# Side-chain requirements for a minibinder against HMPREF9083_0280

A protein surface rich in methionine poses an awkward chemical problem. Its side chains are nonpolar but flexible, offering a partner plenty to bury and little fixed shape to recognize, while the charged and polar groups among them need either water or a hydrogen-bonding partner. The bacterial nucleoid-associated protein HMPREF9083_0280 presents such a surface.

Target sequence: MFGNKAQMQNMLKKAKKMQEEMQKMQDELRQKTVDVSVGGGAVSLSMSGDKLITSLKISKDAINPDDSEMLEDLITTAVNEASKKADEMIAQGMSKVTGGLGLPGGMF

Starting sequence of the 66-residue binder: SEEARLKAELRRLAISILESSANIANIIRNGKFPSEEDRERTARRFARLKAEADETVREIIPILRQ

Predicted structure:
């Protein structure tokens, strides 16, 4: 009786500390970036795993006041490619965790 | 009951630990690192943390089955 409750409370403290350490490492790693370059270097972009654009560089040669649509298309392409790469870096873990636990539903 | 609440929190923490572990593994495998040495160093840090995390989850499971 006392041992079971004390066992659960001790384990809760241990599990919470472990969860905090795992979350800290995950957060550190989510700041890593992917890089894309489109149009032969006309637009270069870096994006974090959290989908934040961390840098954007546009070559002077890509800037044409008479044809803004070309630059808009290049930026759109760069953002979409970066988003796909960031997803590949991050996103597949969640489906594997839920499908790979192997625990009965009543346990969780 | 208090026992049921403690078990629910243990279950939540175990799931969270496993989710973080899978996410970290994916980032190490799929992410860009400044060098392969940096990836390997990060993988060694994770391997130590993962061993502790897996042991913690193994200790939780029998408690949830009581």
């Amino acid at each position: 009786m006392f041992g079971n409750k004390a066992q659960m409370q001790n384990m809760l403290k241990k599990a919470k500390k472990m969860q905090e350490e795992m979350q800290k490492m995950q957060d550190e790693l989510r700041q890593k970036t992917v890089d894309v370059s489109v149009g032969g270097g006309a637009v270069s972009l870096s994006m974090s795993g959290d989908k934040l654009i961390t840098s954007l560089k546009i070559s002077k040669d890509a800037i044409n006041p008479d044809d803004s649509e070309m630059l808009e298309d290049l930026i759109t392409t760069a953002v979409n490619e970066a988003s796909k790469k960031a997803d590949e870096m991050i996103a597949q873990g969640m489906s594997k965790v839920t499908g790979g636990l192997g625990l009965p539903g009543g346990m969780f | 009951s208090e026992e049921a609440r403690l078990k629910a929190e243990l279950r939540r923490l175990a799931i969270s630990i496993l989710e973080s572990s899978a996410n970290i593994a994916n980032i190490i495998r799929n992410g860009k690192f400044p060098s392969e040495e940096d990836r390997e160093r990060t993988a060694r840090r994770f391997a130590r943390l993962k061993a502790e995390a897996d042991e913690t989850v193994r200790e939780i499971i029998p408690i949830l089955r009581q």

All structures and effects on binding described here are inferred by computation, not observed in experiments.

The binder consists of two helices joined by a loop. Both lie against the target's long N-terminal helix, which carries Met8, Met11, Met18, Met22 and Met25, and they also reach its C-terminal region, from Glu88 onward. Each variant carries two mutations in the binder and is compared with the reference, the best design up to that point. The starting design is the initial reference.

## Along the target's N-terminal helix

Ser20Thr with Thr56Ile is predicted to leave binding essentially unchanged. The binder's Thr20 still touches target Met22 and Gln26, but without the hydrogen bond that serine makes to Gln26. Ile56 retains the contacts with target Ala15 and Met18 and extends to Lys14. The added nonpolar surface brings no net gain, and the starting design remains the reference.

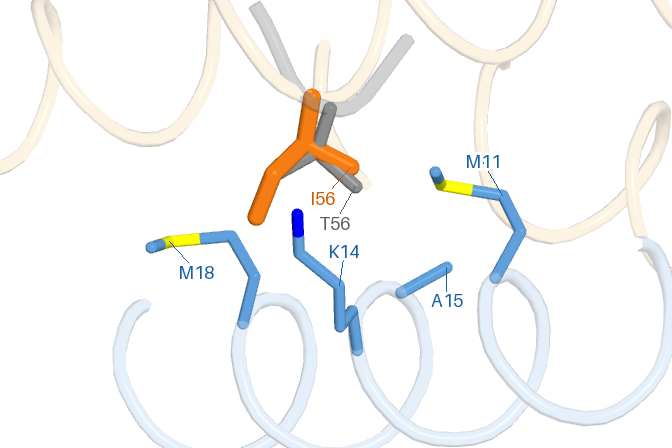
Thr56Ile beside target Met11, Lys14, Ala15 and Met18, with the old side chain in gray, the new one in orange and target residues in blue. In every panel, a dashed line is a polar contact in that particular model; a bond that most other predictions lack is treated as absent in the text.

Pairing Ala4Arg with Thr56Ile likewise makes the binder no more likely to bind, by the model. Neither alanine nor arginine at position 4 holds a steady contact, so this is a cleaner test of Ile56, which again reaches target Lys14. A larger side chain seems to fit here without being needed.

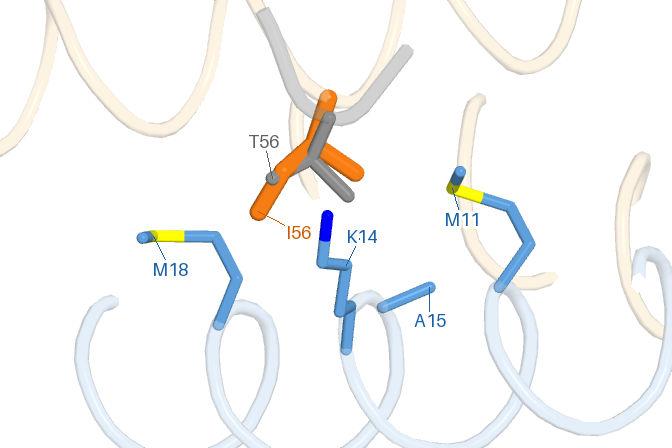
Thr56Ile among target Met11, Lys14, Ala15 and Met18.

Arg11Asp together with Ala53Pro is predicted to impair binding severely. In the reference, binder Arg11 rests on target Phe108, and Ala53 lies against target Met18 and Met22. The variant yields no reliable complex, so its contacts cannot be read. Proline is the likelier culprit, since it lacks a backbone amide hydrogen and would distort the second helix where it meets the methionines, but a contribution from aspartate cannot be excluded.

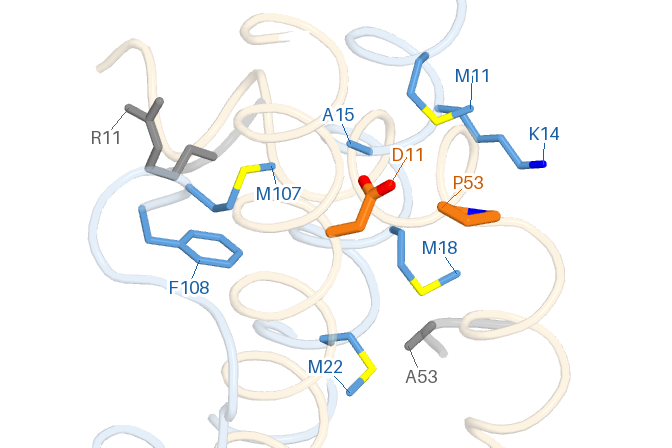
Arg11Asp and Ala53Pro laid onto the reference pose, near target Met18, Met22, Met107 and Phe108.

The variant carrying Ile24Leu and Phe33Trp is about as likely to bind as the reference, by the model. Leucine, an isomer of isoleucine, occupies the same patch of target Met22, Met25, Gln26 and Leu29, whose flexible side chains probably adapt to either shape. In the binder's loop, tryptophan leans on target Lys32 just as phenylalanine does.

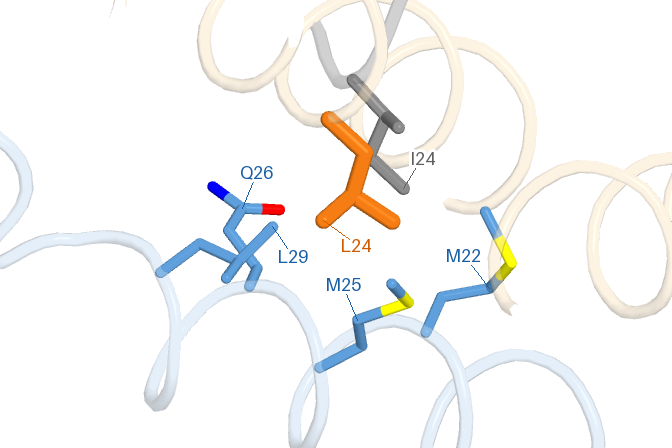
Ile24Leu facing target Met22, Met25, Gln26 and Leu29.

Arg11Ile and Phe33Leu have little predicted effect on binding. Isoleucine gives up the contact with target Phe108, while leucine preserves the one with target Lys32. The loop position therefore appears to accept aliphatic as well as aromatic side chains. Neither mutation is retained.

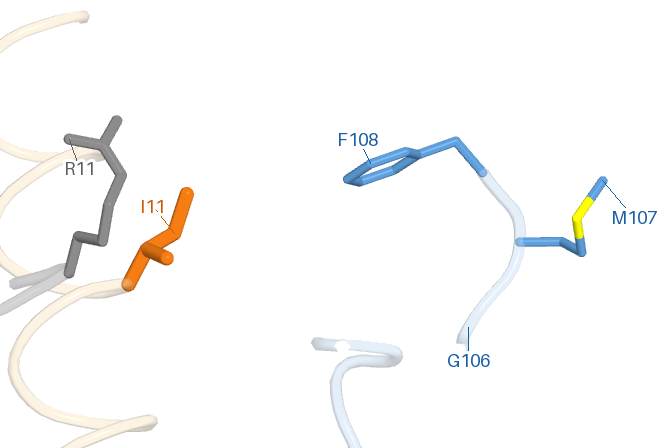
Arg11Ile near target Gly106, Met107 and Phe108.

## The central interface and its flanks

Ser20Thr combined with Asn23Ser is predicted to improve binding. The binder's Asn23 merely rests against target Gln26, whereas Ser23 hydrogen-bonds to that residue and to the backbone of target Ile90, linking the two regions of the site. Thr20 again loses its own bond to Gln26, and binder Ile15 and Leu18 gain contacts with target Met94 and Val97, respectively. Because Thr20 brings no gain alongside Ile56, serine is the more plausible cause, although the two may cooperate. This variant becomes the reference.

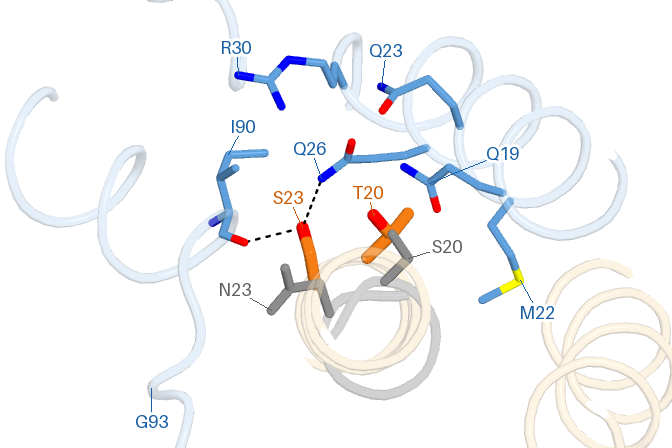
Asn23Ser and Ser20Thr with target Gln19, Met22, Gln26 and Ile90.

With Ala22Val and Glu52Arg, predicted binding stays where it is. Valine touches target Gln92 as alanine does. Arg52 remains on target Met18 and replaces a like-charge encounter with target Glu21 by a salt bridge. Such a pair may be worth little where water competes for both charges, and the binder's Ile15 and Ile61 also lose contacts with the target's tail.

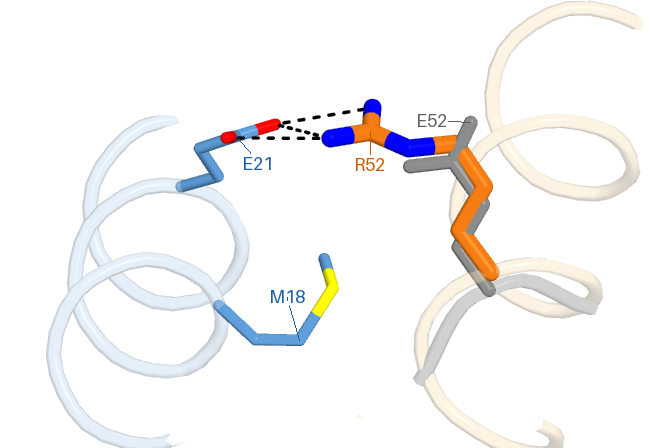
Glu52Arg next to target Met18 and Glu21.

Phe46His with Ala53Val is predicted neither to boost nor to diminish binding. Histidine stays on target Met25 and adds Met22, while valine keeps target Met22 but loses Met18. Contacts are redistributed to no advantage, although the result suggests that position 53 has room for a somewhat larger residue.

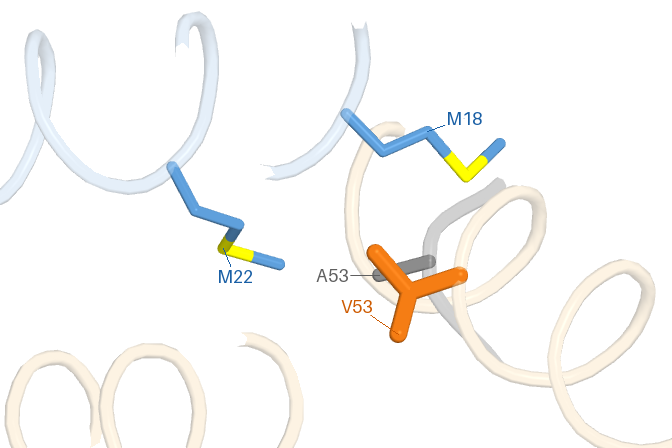
Ala53Val against target Met18 and Met22.

## The target's C-terminal region and neighboring contacts

Ala14Asn and Arg65Phe make the design less likely to bind, by the model. The binder's Ala14 and Arg65 touch target Phe108 and Met107, respectively, and neither replacement finds a steady partner. Binder Ser23 also loses its hydrogen bond to the backbone of target Ile90. Asparagine is polar and a poor helix former, which could unsettle this face, but the effects of the two mutations cannot be separated.

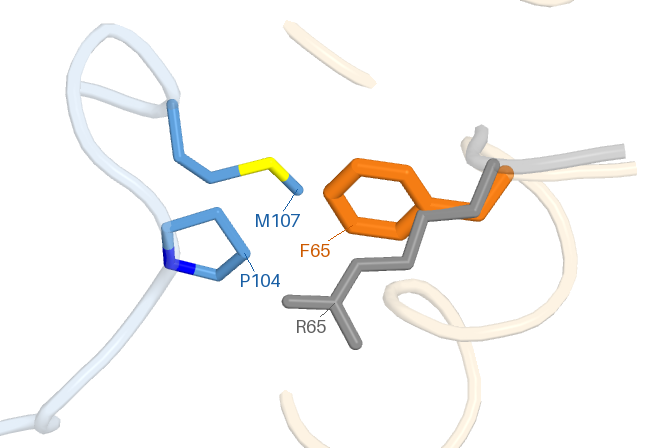
Arg65Phe near target Pro104 and Met107.

No appreciable change in binding is predicted for Leu6Gln with Leu18Arg. Glutamine maintains the contacts with target Met8 and Leu12, presumably through its methylene groups. Arginine keeps target Leu101 but relinquishes Val97, which binder Glu19 picks up. Both positions seem able to hold a polar side chain with a nonpolar stem.

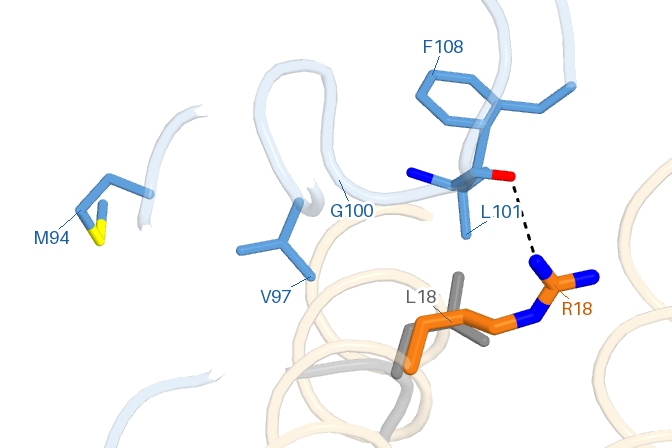
Leu18Arg beside target Met94, Val97, Leu101 and Phe108.

Leu49Arg and Asp54Asn leave the design similarly likely to bind, by the model. The binder's Leu49 spans target Met18, Glu21, Met22 and Met25. Arginine loses Met18 and Met25 but hydrogen-bonds to the backbone of Glu21, perhaps in compensation. Asn54 drops the contact that aspartate makes with target Leu101, at no evident cost.

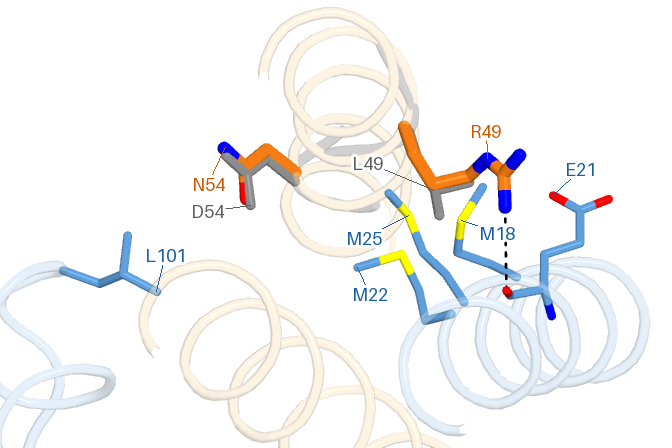
Leu49Arg and Asp54Asn with target Met18, Glu21, Met22, Met25 and Leu101.

For Ile27Phe with Ile63Tyr, the prediction is again close to that of the reference. Binder Ile27 sits among target Leu29, Lys32, Met89 and Ile90, of which phenylalanine retains only Leu29. Tyr63 covers target Gln7, Met8 and Met11 as isoleucine does. New contacts, from binder Ile24 to target Leu29 and from binder Gln66 to target Asn4, may offset the loss. The reference stands.

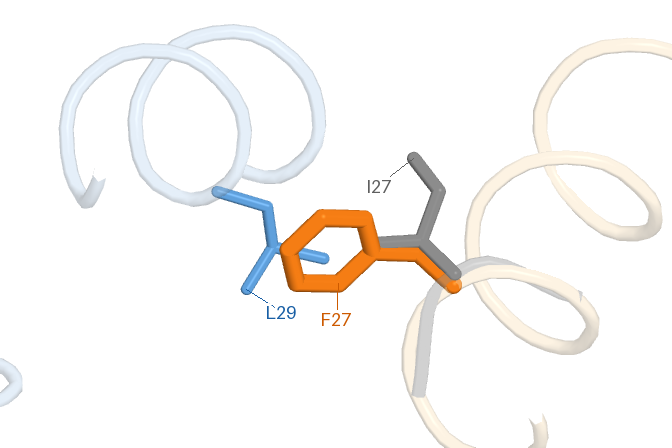
Ile27Phe beside target Leu29, with the earlier binder laid onto the variant's pose.

Leu6Asn together with Asn26Ser is predicted to boost binding. Asn6 touches target Met8 and Leu12, much as leucine and glutamine do. The clearer change is at binder position 26, where asparagine bonds to the backbone of target Glu88, while serine bonds to that of Met89 and touches Gln92. Binder Ala22 and Ser23 now meet target Met94, suggesting that the shorter side chain lets this region settle against the first helix. Neither mutation is tested alone, and both pass into the new reference.

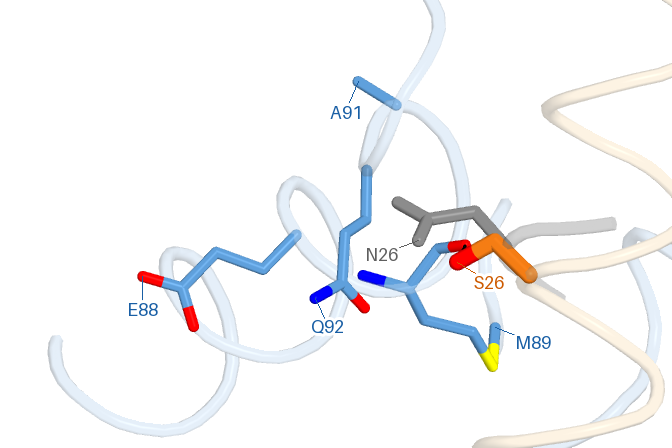
Asn26Ser with target Glu88, Met89, Ala91 and Gln92.

Ile27Tyr with Leu49Tyr is far less likely to bind, by the model. Tyr27 loses target Ile90, and Tyr49 loses target Met18 and Glu21. Binder Glu19 and Ala22 also leave target Met94, and Ser23 no longer bonds to the target's Ile90 backbone. Since phenylalanine at 27 and arginine at 49 are accommodated in earlier variants, size alone is an incomplete explanation. Two rigid rings introduced together, each with a hydroxyl to satisfy, may prevent close seating.

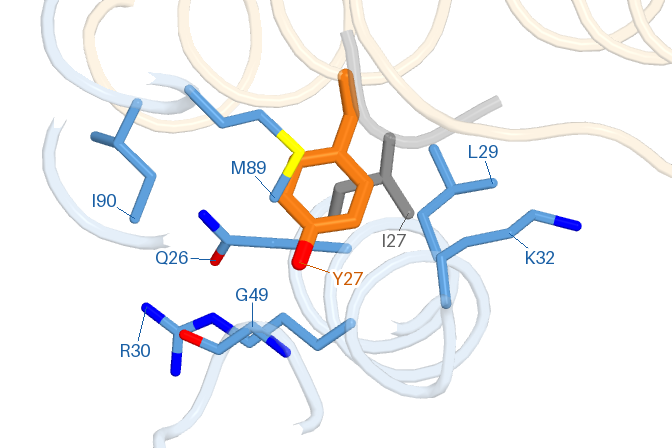
Ile27Tyr among target Leu29, Lys32, Met89 and Ile90.

## The binder's helix ends and connecting loop

Arg11Ala and Ile60Leu hardly alter predicted binding. In the current reference, binder Arg11 lies on target Leu101, whereas alanine only grazes Leu103. Leu60 keeps target Met11 and adds Ala15, so another exchange between isomers appears acceptable along the methionine-rich helix. Neither change is carried forward.

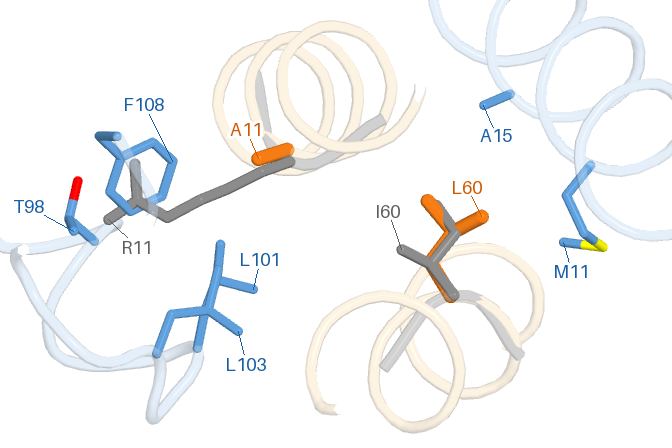
Ile60Leu and Arg11Ala near target Met11, Ala15, Leu101 and Leu103.

Lys7Leu with Arg11Ala is also predicted to be neutral. Leucine makes a firmer contact with target Met8 than the glancing one of lysine, and alanine again gives up target Leu101. Extra nonpolar contact at this end of the binder seems to offer little.

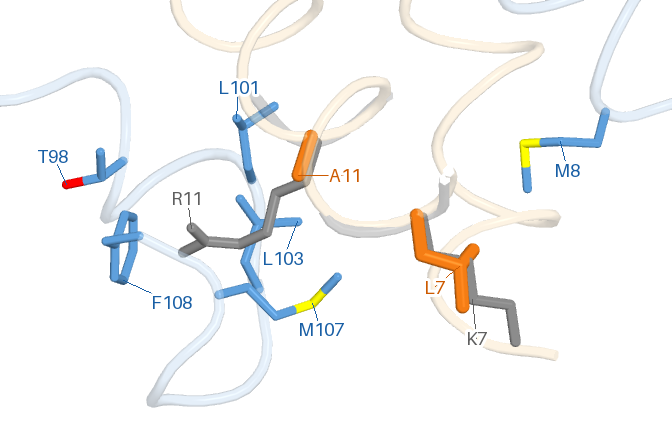
Arg11Ala and Lys7Leu with target Met8, Leu101 and Leu103.

Gly31Gln and Lys32Glu are predicted to diminish binding. In the reference, the binder's Lys32 forms a backbone-to-backbone hydrogen bond with target Thr33 and a salt bridge with target Asp35. Glutamate holds neither, and would be expected to repel the aspartate. Gln31 only brushes target Leu29, where glycine skims target Lys32, Thr33 and Met89. Replacing glycine may also restrict the turn, so either mutation could be responsible, and both are discarded.

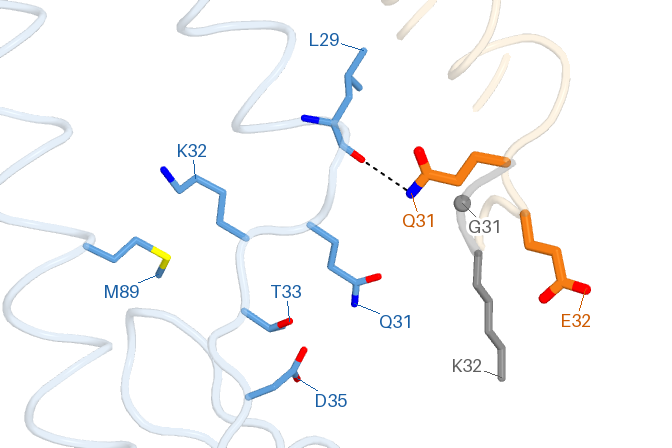
Lys32Glu and Gly31Gln near target Leu29, Lys32, Thr33 and Asp35.

Arg11Trp with Arg29Glu is neither more nor less likely to bind, by the model. Despite its size, tryptophan makes only marginal contact with target Leu101, and glutamate loses the faint contact of arginine with target Gln92. Both positions appear peripheral, and the reference is unchanged.

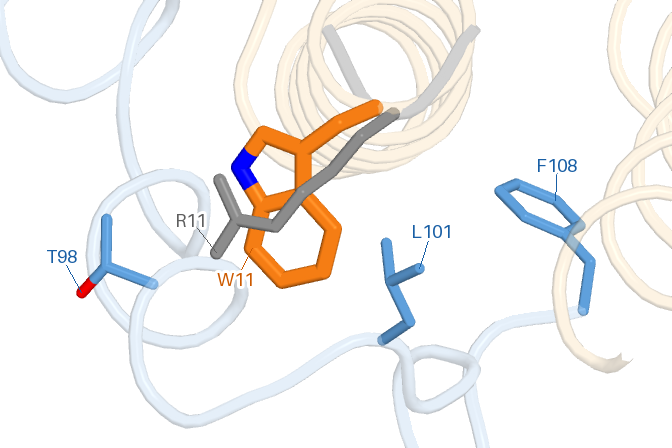
Arg11Trp near target Thr98, Leu101 and Phe108.

## What the target asks of a binder

The best design overall carries Leu6Asn, Ser20Thr, Asn23Ser and Asn26Ser. Its interface is modelled with confidence, and it is predicted to improve binding greatly over the starting design.

Final sequence: SEEARNKAELRRLAISILETSASIASIIRNGKFPSEEDRERTARRFARLKAEADETVREIIPILRQ

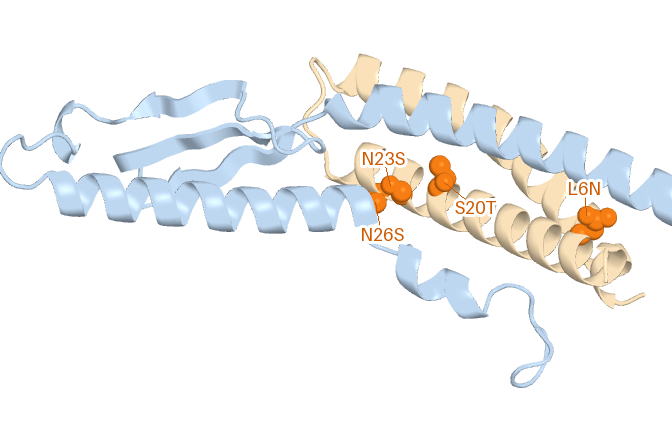
The final complex, with the target in pale blue, the binder in pale orange and side chains that differ from the start as orange spheres.

The predictions favor a continuous nonpolar face along the target's N-terminal helix, supplied by binder Leu10, Leu13, Ile17, Ile24, Ile27, Leu49, Ala53, Ile60 and Ile63. Medium aliphatic side chains suit most of this face, with leucine and isoleucine apparently interchangeable at 24 and 60. Added bulk at 53, 56 or 63 brings no predicted benefit.

Where the first helix meets target Gln26 and the stretch from Met89 to Met94, the predictions favor small hydroxyl-bearing residues. Ser23 and Ser26 reach the target's backbone, accompanied by Thr20, although each arrives as part of a pair. In the loop, the preference is for Gly31 followed by a positive Lys32 facing target Asp35. Binder positions 6, 11 and 33 accept varied side chains, and a salt bridge from position 52 appears optional.

The changes to avoid, on these predictions, are proline within the second helix (tested with Asp11), tyrosines at both 27 and 49, Asn14 together with Phe65, and a loop that loses its glycine and reverses the charge at 32.